Fitting an antibody to a basic and aromatic site on a helix-turn-helix protein

A surface that mixes positive charges with aromatic rings poses an awkward chemical problem. Lysine and arginine are costly to take out of water unless a polar partner awaits them, while the rings beside them call for close nonpolar packing. The target here, a helix-turn-helix domain-containing protein from Pseudomonadaceae, presents such a surface to an antibody Fv. All structures and binding changes described are computed predictions, not measurements.

Target sequence: METTKSDSDLCREALEKVLELCKGSQSELARRIGGTVKQPHVWKWLRAGRVPVERVHAVSRAVDGAVLPHELRPDLPELFPAPDVVSAAAGKLVASGGSAVAKAA

Starting design: VH: QVQLVQSGAEVKKPGASVKVSCKGSGYTFTSAVVHWVRQAPGQRLEWIGEINPKTLKTKYNQKFKGRVTLTVDISASTAYMELSSLRSEDTAVYYCARSPVSVEDDDEWIWGQGTLVTVSS VL: DVVMTQSPLSLPVTPGEPASISCRSSQSLLYSPGYNDLNWYLQKPGQSPQLLIYGGSKRASGVPDRFSGSGSGTDFTLKISRVEAEDVGVYYCMQAYNPPLTFGQGTKVEIK

Predicted complex (target, then binder):
Amino acid sequence: METTKSDSDLCREALEKVLELCKGSQSELARRIGGTVKQPHVWKWLRAGRVPVERVHAVSRAVDGAVLPHELRPDLPELFPAPDVVSAAAGKLVASGGSAVAKAA
Amino acid sequence: QVQLVQSGAEVKKPGASVKVSCKGSGYTFTSAVVHWVRQAPGQRLEWIGEINPKTLKTKYNQKFKGRVTLTVDISASTAYMELSSLRSEDTAVYYCARSPVSVEDDDEWIWGQGTLVTVSS
Amino acid sequence: DVVMTQSPLSLPVTPGEPASISCRSSQSLLYSPGYNDLNWYLQKPGQSPQLLIYGGSKRASGVPDRFSGSGSGTDFTLKISRVEAEDVGVYYCMQAYNPPLTFGQGTKVEIK
Repeated sequence: METTKSDSDLCREALEKVLELCKGSQSELARRIGGTVKQPHVWKWLRAGRVPVERVHAVSRAVDGAVLPHELRPDLPELFPAPDVVSAAAGKLVASGGSAVAKAA
Repeated sequence: QVQLVQSGAEVKKPGASVKVSCKGSGYTFTSAVVHWVRQAPGQRLEWIGEINPKTLKTKYNQKFKGRVTLTVDISASTAYMELSSLRSEDTAVYYCARSPVSVEDDDEWIWGQGTLVTVSS
Repeated sequence: DVVMTQSPLSLPVTPGEPASISCRSSQSLLYSPGYNDLNWYLQKPGQSPQLLIYGGSKRASGVPDRFSGSGSGTDFTLKISRVEAEDVGVYYCMQAYNPPLTFGQGTKVEIK
């Protein structure tokens, strides 16, 4: 079954991947983010199926960029643009907690 | 407008099960979490659990020790709460309520009218 | 579990008087700046609860401006600036911060 997933499904999947990278521990994700974020915050994000806008960069950094901001919130491309598709002209730049830029091809 | 309509009152004997329905209308059923809350006579409100109709994920109050099962029928916009191994202290009005799933939305709860469940021998 | 404690438990009032109900939680409910996961409900006689205040201080749709919520962290207050006859019933605070979601004991407001 090959159906296009909604942005809300993609948001949820990205957050679930982040949690999986934290070995399923909401408390560990909260610890990596730090500041005022505690396990109840993560629980509410999981219930909603998305990371709040103000936390997107911190969540990406918490997993060393394994899930990028535009992947966490594909519904908000103006706030979190996907990296340019410049694979023919530019290489891939791996950015922790930021956007990835494709390197010259 | 958002409305939750529950099934009618039930009288049960100890050890039986009860299944209460909660039909939602006036909103996209999968956009909100359905909560179940009960109120025994003269007691405070007590949260039983919640179900997300989109993901089918549940969270239960541990007090009920696996006696409660929350389900949904998305095509009927209806949530169900089944409580088994009933005891006299389970006599209460059982409410469903819905809240938005998003932390960015207004966190406004809308409640059903309640269902009286009486457990007596 | 987060324990919610209300005071007073009974509050007789004369119409036109202000009323104030206190709610204290056993742990902080502050979710974000200006937002506490604390709701206030009114349950009128024979009715289901209706939301008055969410987020600690935000009025729900259709709730008159005589109702206001304040406080942060562990201490919260619901105020009714001028009580009307239709305001009688039991008022509950509820925390939605940490499951299980828990309610206060209720404050019965009645006309004396």

Binder residues are marked HC for the heavy chain or LC for the light chain, and unmarked residues belong to the target. Numbering is sequential along each chain.

In the starting model, the light chain covers a helical stretch from Pro40 to Trp45, with LC Asp37 forming a salt bridge to Lys44. HC Val33 and HC Glu50 meet nearby Arg47. On another helix, HC Lys54 hydrogen-bonds to Ser8 and pairs with Asp9, HC Thr55 rests against Arg12, and HC Lys57 pairs with Glu16. Each step modifies the running best, initially this design, and is compared with it.

Step 1 makes the replacement LC p.Tyr97Glu, under which interaction with the target is predicted to be strongly disfavoured. The tyrosine, in CDR-L3, lies against Pro40 and His41, whereas the glutamate variant cannot be placed reliably on the target. A flexible, charged side chain is probably a poor substitute for a flat face against these rings.

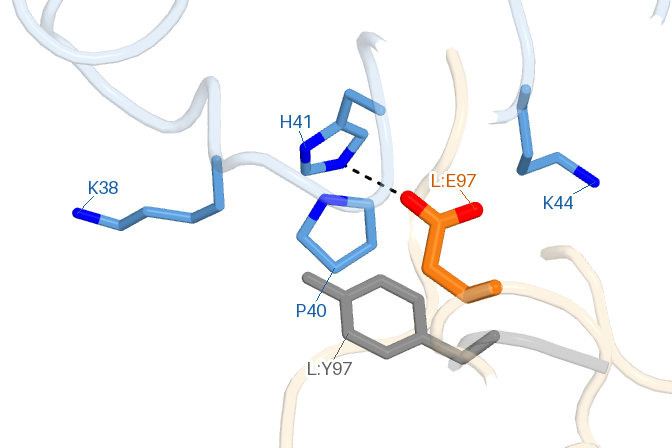
LC p.Tyr97Glu is shown with the old side chain in gray, the new one in orange, and target Lys38, Pro40, His41 and Lys44 in blue. Each close-up shows one of several predicted models, with close polar atoms joined by dashes; the discussion ignores those that don't recur across predictions.

Step 2 combines HC p.Glu104Asp with LC p.Ala96Asp and gives a large loss in predicted affinity. Beforehand, HC Glu104 in CDR-H3 only grazes Arg50, and LC Ala96 in CDR-L3 hydrogen-bonds through its backbone to Lys44. One replacement shortens an acid and the other adds one. No dependable model of the complex results, and this step cannot separate their effects.

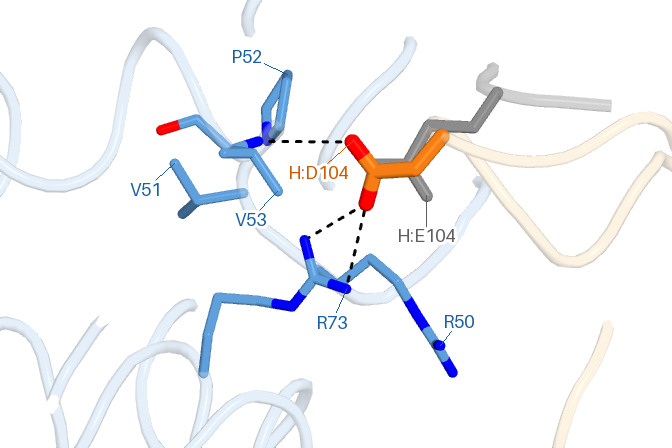
HC p.Glu104Asp is shown near target Arg50, Pro52, Val53 and Arg73.

Step 3 pairs HC p.Glu50Ile with LC p.Ala96Glu, and the variant's modelled affinity sinks far below the running best. HC Glu50 in CDR-H2 forms a salt bridge with Arg47, which isoleucine cannot do, while LC position 96 receives a much longer side chain beside Lys44. Either replacement could explain why no convincing binding arrangement emerges.

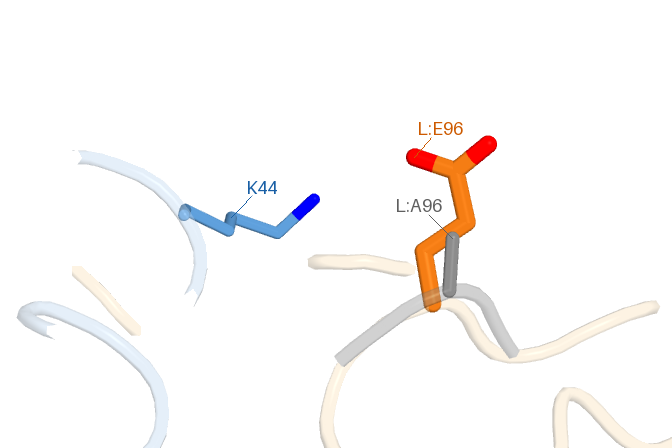
LC p.Ala96Glu is laid onto the earlier design's pose beside target Lys44.

Step 4 is LC p.Tyr31Ser, and its computed effect is highly unfavourable for binding. This CDR-L1 tyrosine lies against His41 and Lys44, hydrogen-bonds to Trp45, and makes a backbone hydrogen bond to His41. Serine keeps a hydroxyl but has neither the ring nor the reach, which plausibly explains why the variant finds no settled position. The starting design remains the running best.

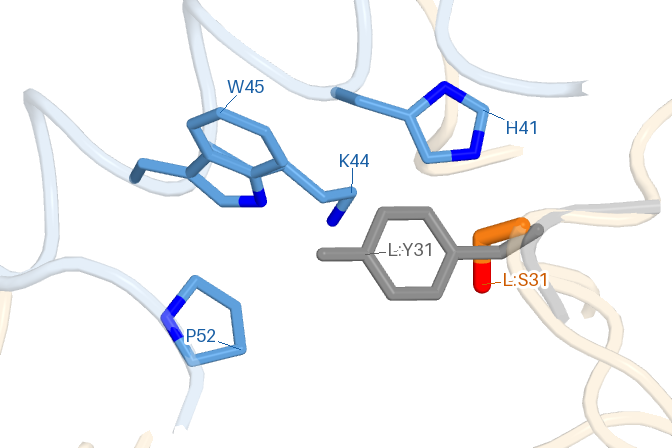
LC p.Tyr31Ser is superimposed on the earlier design's pose with target His41, Lys44, Trp45 and Pro52.

Step 5 introduces HC p.Lys57Asn and LC p.Tyr97Phe, a pair predicted to be beneficial for binding. In CDR-H2, HC Asn57 gives up the lysine's salt bridge to Glu16 and makes no lasting contact. LC Phe97 keeps the packing against Pro40 and His41, and LC Tyr31 gains packing against Trp45. The lost salt bridge and hydroxyl thus appear dispensable, although neither replacement can be credited alone. Both are carried forward.

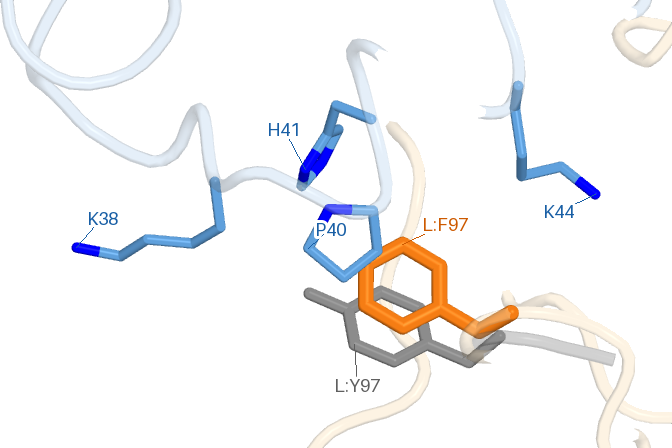
LC p.Tyr97Phe is shown with target Lys38, Pro40, His41 and Lys44.

With HC p.Ser99Val, in step 6, the binder is expected to bind much less tightly. The serine, in CDR-H3, merely brushes Arg47, yet the valine variant yields no trustworthy complex. So light a contact does not explain the loss, though the position may need a small or polar side chain.

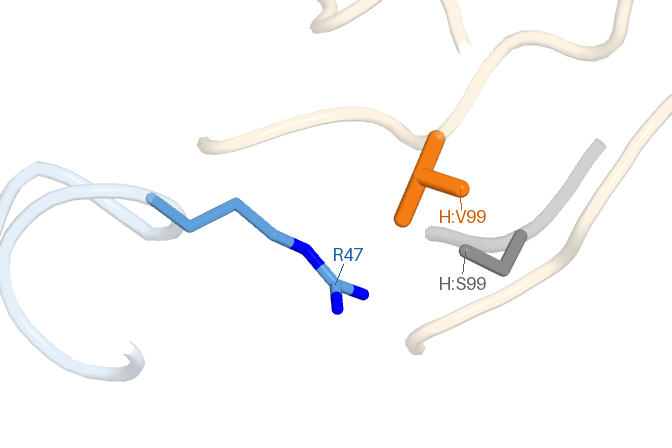
HC p.Ser99Val is shown beside target Arg47.

Under LC p.Tyr31Phe, step 7, interaction is predicted to be disfavoured. Phenylalanine retains the backbone hydrogen bond to His41 and the packing against His41, Lys44 and Trp45, but loses the hydrogen bond to Trp45. A new hydrogen bond from HC Ser99 to Arg47 apparently does not compensate. The loss is milder than with serine, suggesting that the ring does much of the work and the hydroxyl adds to it.

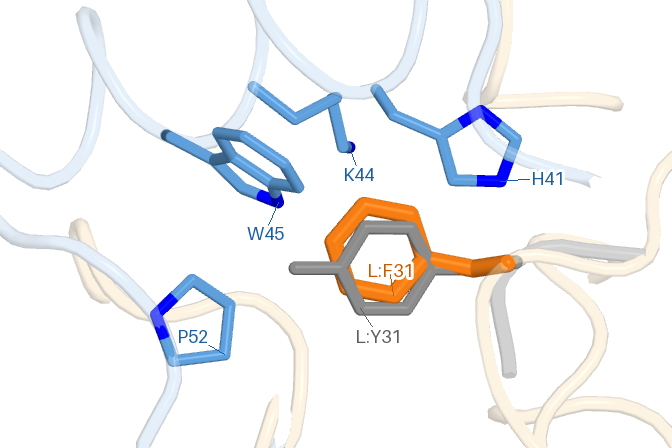
LC p.Tyr31Phe is shown among target His41, Lys44, Trp45 and Pro52.

Step 8 joins HC p.Val33Leu to LC p.Pro99Phe and brings a loss in predicted affinity. Like their predecessors, HC Leu33 in CDR-H1 rests on Arg47 and LC Phe99 in CDR-L3 on Trp43. Packing even appears between HC Val101 and Arg47 and between HC Glu104 and Pro52. These contacts do not account for the result, a reminder that touching more of the target need not improve a design.

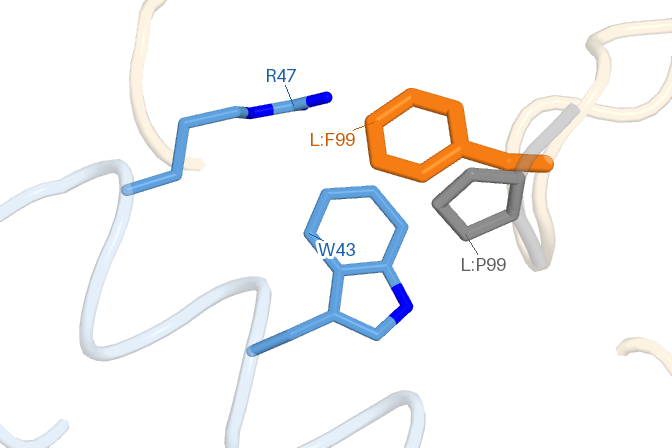
LC p.Pro99Phe is shown with target Trp43 and Arg47.

Step 9 is HC p.Val103Asp, whose modelled affinity stays about level with the running best. This CDR-H3 valine by now only skims Lys44. Aspartate makes a backbone hydrogen bond to Lys44 and a salt bridge to Arg50, but neighbouring HC Glu104 loses the bridge it has with Arg50 in the running best. One acid seems simply to take over from another, and the replacement is not kept.

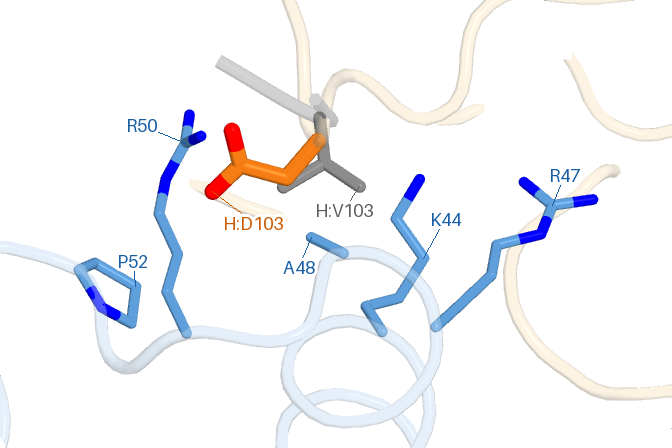
HC p.Val103Asp is shown near target Lys44, Arg47, Ala48 and Arg50.

Step 10 is LC p.Leu30Gln, and its computed effect is roughly neutral. Leucine and glutamine alike make only glancing contact with His41 from this CDR-L1 position, so the change in polarity probably matters little to the interface. Leucine stays.

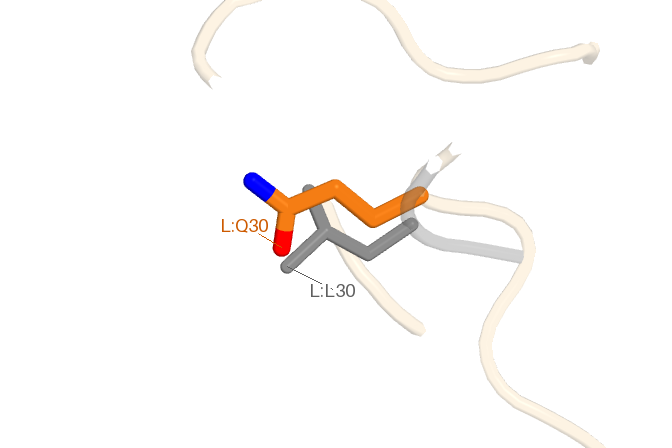
LC p.Leu30Gln is shown with no target residue close enough to be drawn.

In step 11, HC p.Val101Leu is predicted to be beneficial for binding. Valine in this CDR-H3 position sits against Ala48, whereas leucine touches Arg47 and Ala48 only lightly. Elsewhere, HC Glu50 gains packing against Trp43. The benefit may be indirect: leucine branches farther from the backbone than valine and could let the loop settle differently. This variant becomes the running best.

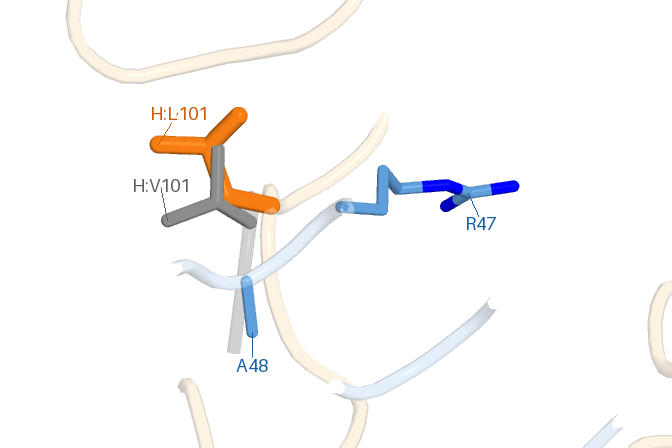
HC p.Val101Leu is shown beside target Arg47 and Ala48.

With LC p.Asn98Leu and LC p.Pro99Met, in step 12, the binder is expected to bind far less tightly. These CDR-L3 positions still meet Pro40 and Trp43 respectively, although HC Glu50 loses its packing against Trp43. That alone hardly explains so large a drop. Proline restrains a backbone, and both variants lacking LC Pro99 fare worse, so loop shape may matter, but neither variant isolates it.

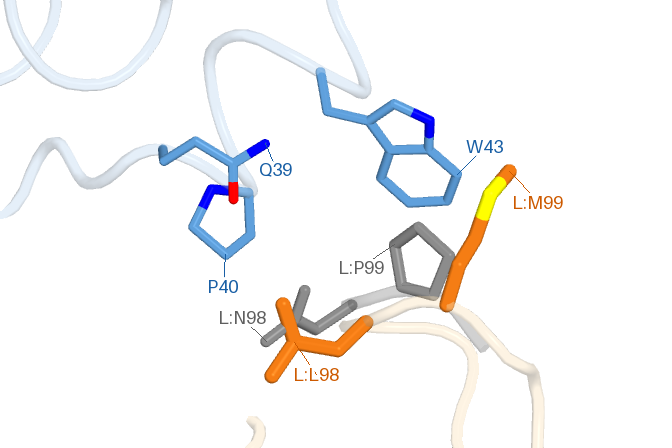
LC p.Asn98Leu and LC p.Pro99Met are shown with target Gln39, Pro40 and Trp43.

Under HC p.Ser99Val together with LC p.Tyr31Glu, step 13, interaction is predicted to be strongly disfavoured. In the running best, HC Ser99 grazes Arg47, and LC Tyr31 lies against His41, Lys44 and Trp45, though now without its hydrogen bond to Trp45. The variant has no reliable bound arrangement. Losing the ring is probably costly, but the valine is damaging by itself in step 6, so the glutamate's share is unknown.

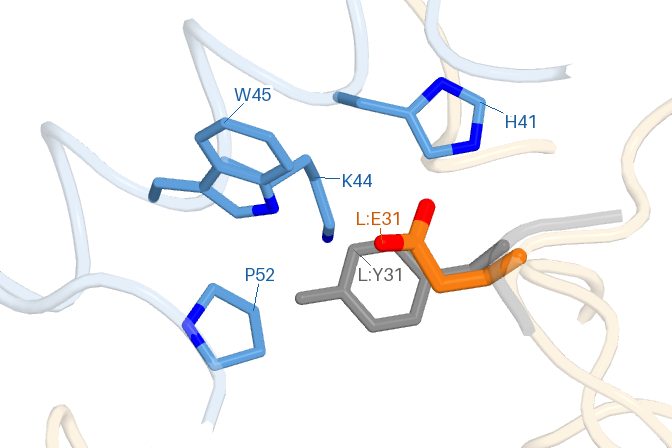
LC p.Tyr31Glu is laid onto the earlier design's pose with target His41, Lys44, Trp45 and Pro52.

Step 14 combines HC p.Glu50Val with LC p.Phe97Leu, for a large loss in predicted affinity. HC Glu50 pairs with Arg47 and leans on Trp43, while LC Phe97 covers Pro40 and His41. The variant gives up both the charge and the flat ring and cannot be positioned with confidence. As in step 3, the outcome fits a need for the acid without proving it.

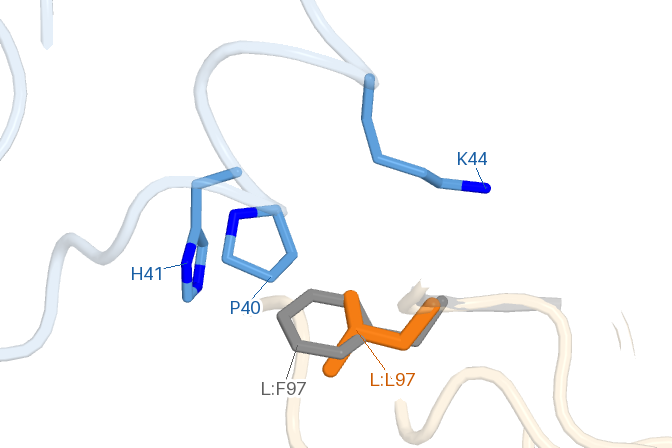
LC p.Phe97Leu is superimposed on the earlier design's pose near target Pro40, His41 and Lys44.

Step 15 makes LC p.Ala96Asp alone, and modelled affinity rises above the running best. Aspartate keeps alanine's backbone hydrogen bond to Lys44 and adds salt bridges to Lys44 and Arg47. These appear to outweigh the packing lost between HC Glu50 and Trp43 and between LC Tyr31 and His41. The replacement is carried forward. It also casts suspicion on HC p.Glu104Asp, its partner in step 2, although the surrounding design differs between the steps.

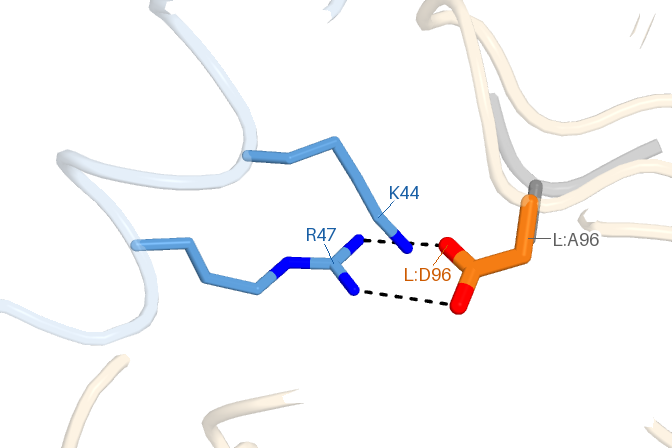
LC p.Ala96Asp is shown with target Lys44 and Arg47.

Step 16 is HC p.Leu101Ile, and its computed effect is unfavourable for binding. Isoleucine trades leucine's light touch on Arg47 and Ala48 for firmer contact with Ala48, as seen with valine. Isoleucine and valine both branch next to the backbone and both rank below leucine, which suggests that shape matters more here than size. Leucine is retained.

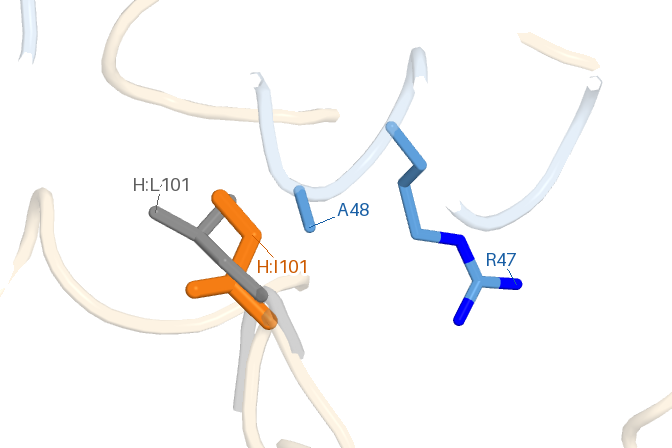
HC p.Leu101Ile is shown beside target Arg47 and Ala48.

In step 17, LC p.Leu30Ser is predicted to be largely inconsequential for binding. LC Leu30 now makes a backbone hydrogen bond to His41, and serine preserves it. A contact made through the main chain can tolerate different side chains, which probably explains the tie. The running best is unchanged.

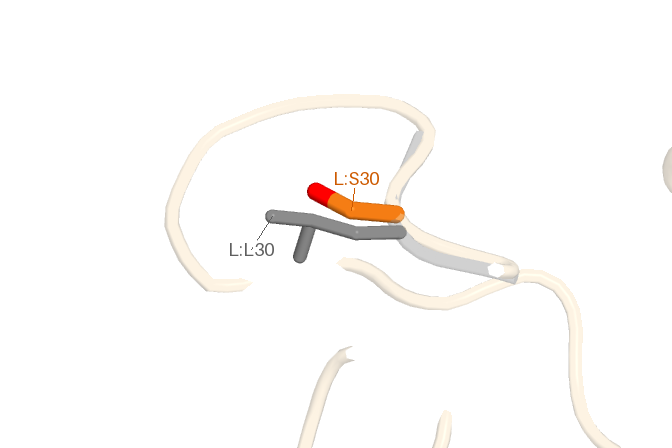
LC p.Leu30Ser is shown without target residues, as none lies near enough to be drawn.

The best design overall is that of step 15, carrying HC p.Lys57Asn, HC p.Val101Leu, LC p.Ala96Asp and LC p.Tyr97Phe. Its predicted binding ranks far above that of the start, and its interface is modelled with moderate confidence.

Final design: VH: QVQLVQSGAEVKKPGASVKVSCKGSGYTFTSAVVHWVRQAPGQRLEWIGEINPKTLNTKYNQKFKGRVTLTVDISASTAYMELSSLRSEDTAVYYCARSPLSVEDDDEWIWGQGTLVTVSS VL: DVVMTQSPLSLPVTPGEPASISCRSSQSLLYSPGYNDLNWYLQKPGQSPQLLIYGGSKRASGVPDRFSGSGSGTDFTLKISRVEAEDVGVYYCMQDFNPPLTFGQGTKVEIK

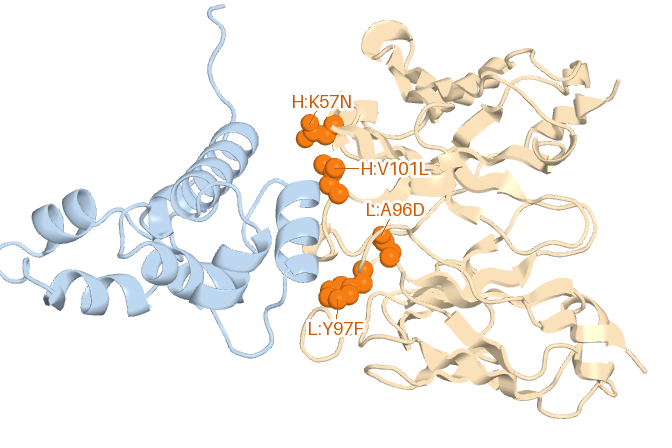
The whole final complex is shown with the target in pale blue, the binder in pale orange, and side chains that differ from the start as orange spheres.

Against this target, the predictions favour acids placed where they reach the basic side chains: LC Asp37 at Lys44, LC Asp96 at Lys44 and Arg47, HC Glu50 at Arg47, HC Glu104 at Arg50 and Arg73, and HC Asp105 at Arg50. They also favour aromatic rings, with tyrosine at LC position 31 against Lys44 and Trp45, and phenylalanine or tyrosine at LC position 97 against Pro40 and His41. In CDR-H3 they prefer serine at HC position 99 and leucine at HC position 101. The best model also keeps LC Asn98 on Pro40, LC Pro99 on Trp43, HC Val33 on Arg47, HC Lys54 at Ser8 and Asp9, and HC Thr55 on Arg12, while LC position 30 tolerates varied side chains.

The predictions argue against removing either aromatic ring or placing side chains that branch next to the backbone at HC positions 99 and 101. On the weaker evidence of paired replacements, they also discourage making HC Glu50 nonpolar, shortening HC Glu104, or exchanging LC Pro99 for a bulkier residue. An added acid appears most useful where it creates new salt bridges and leaves its neighbours' bridges intact.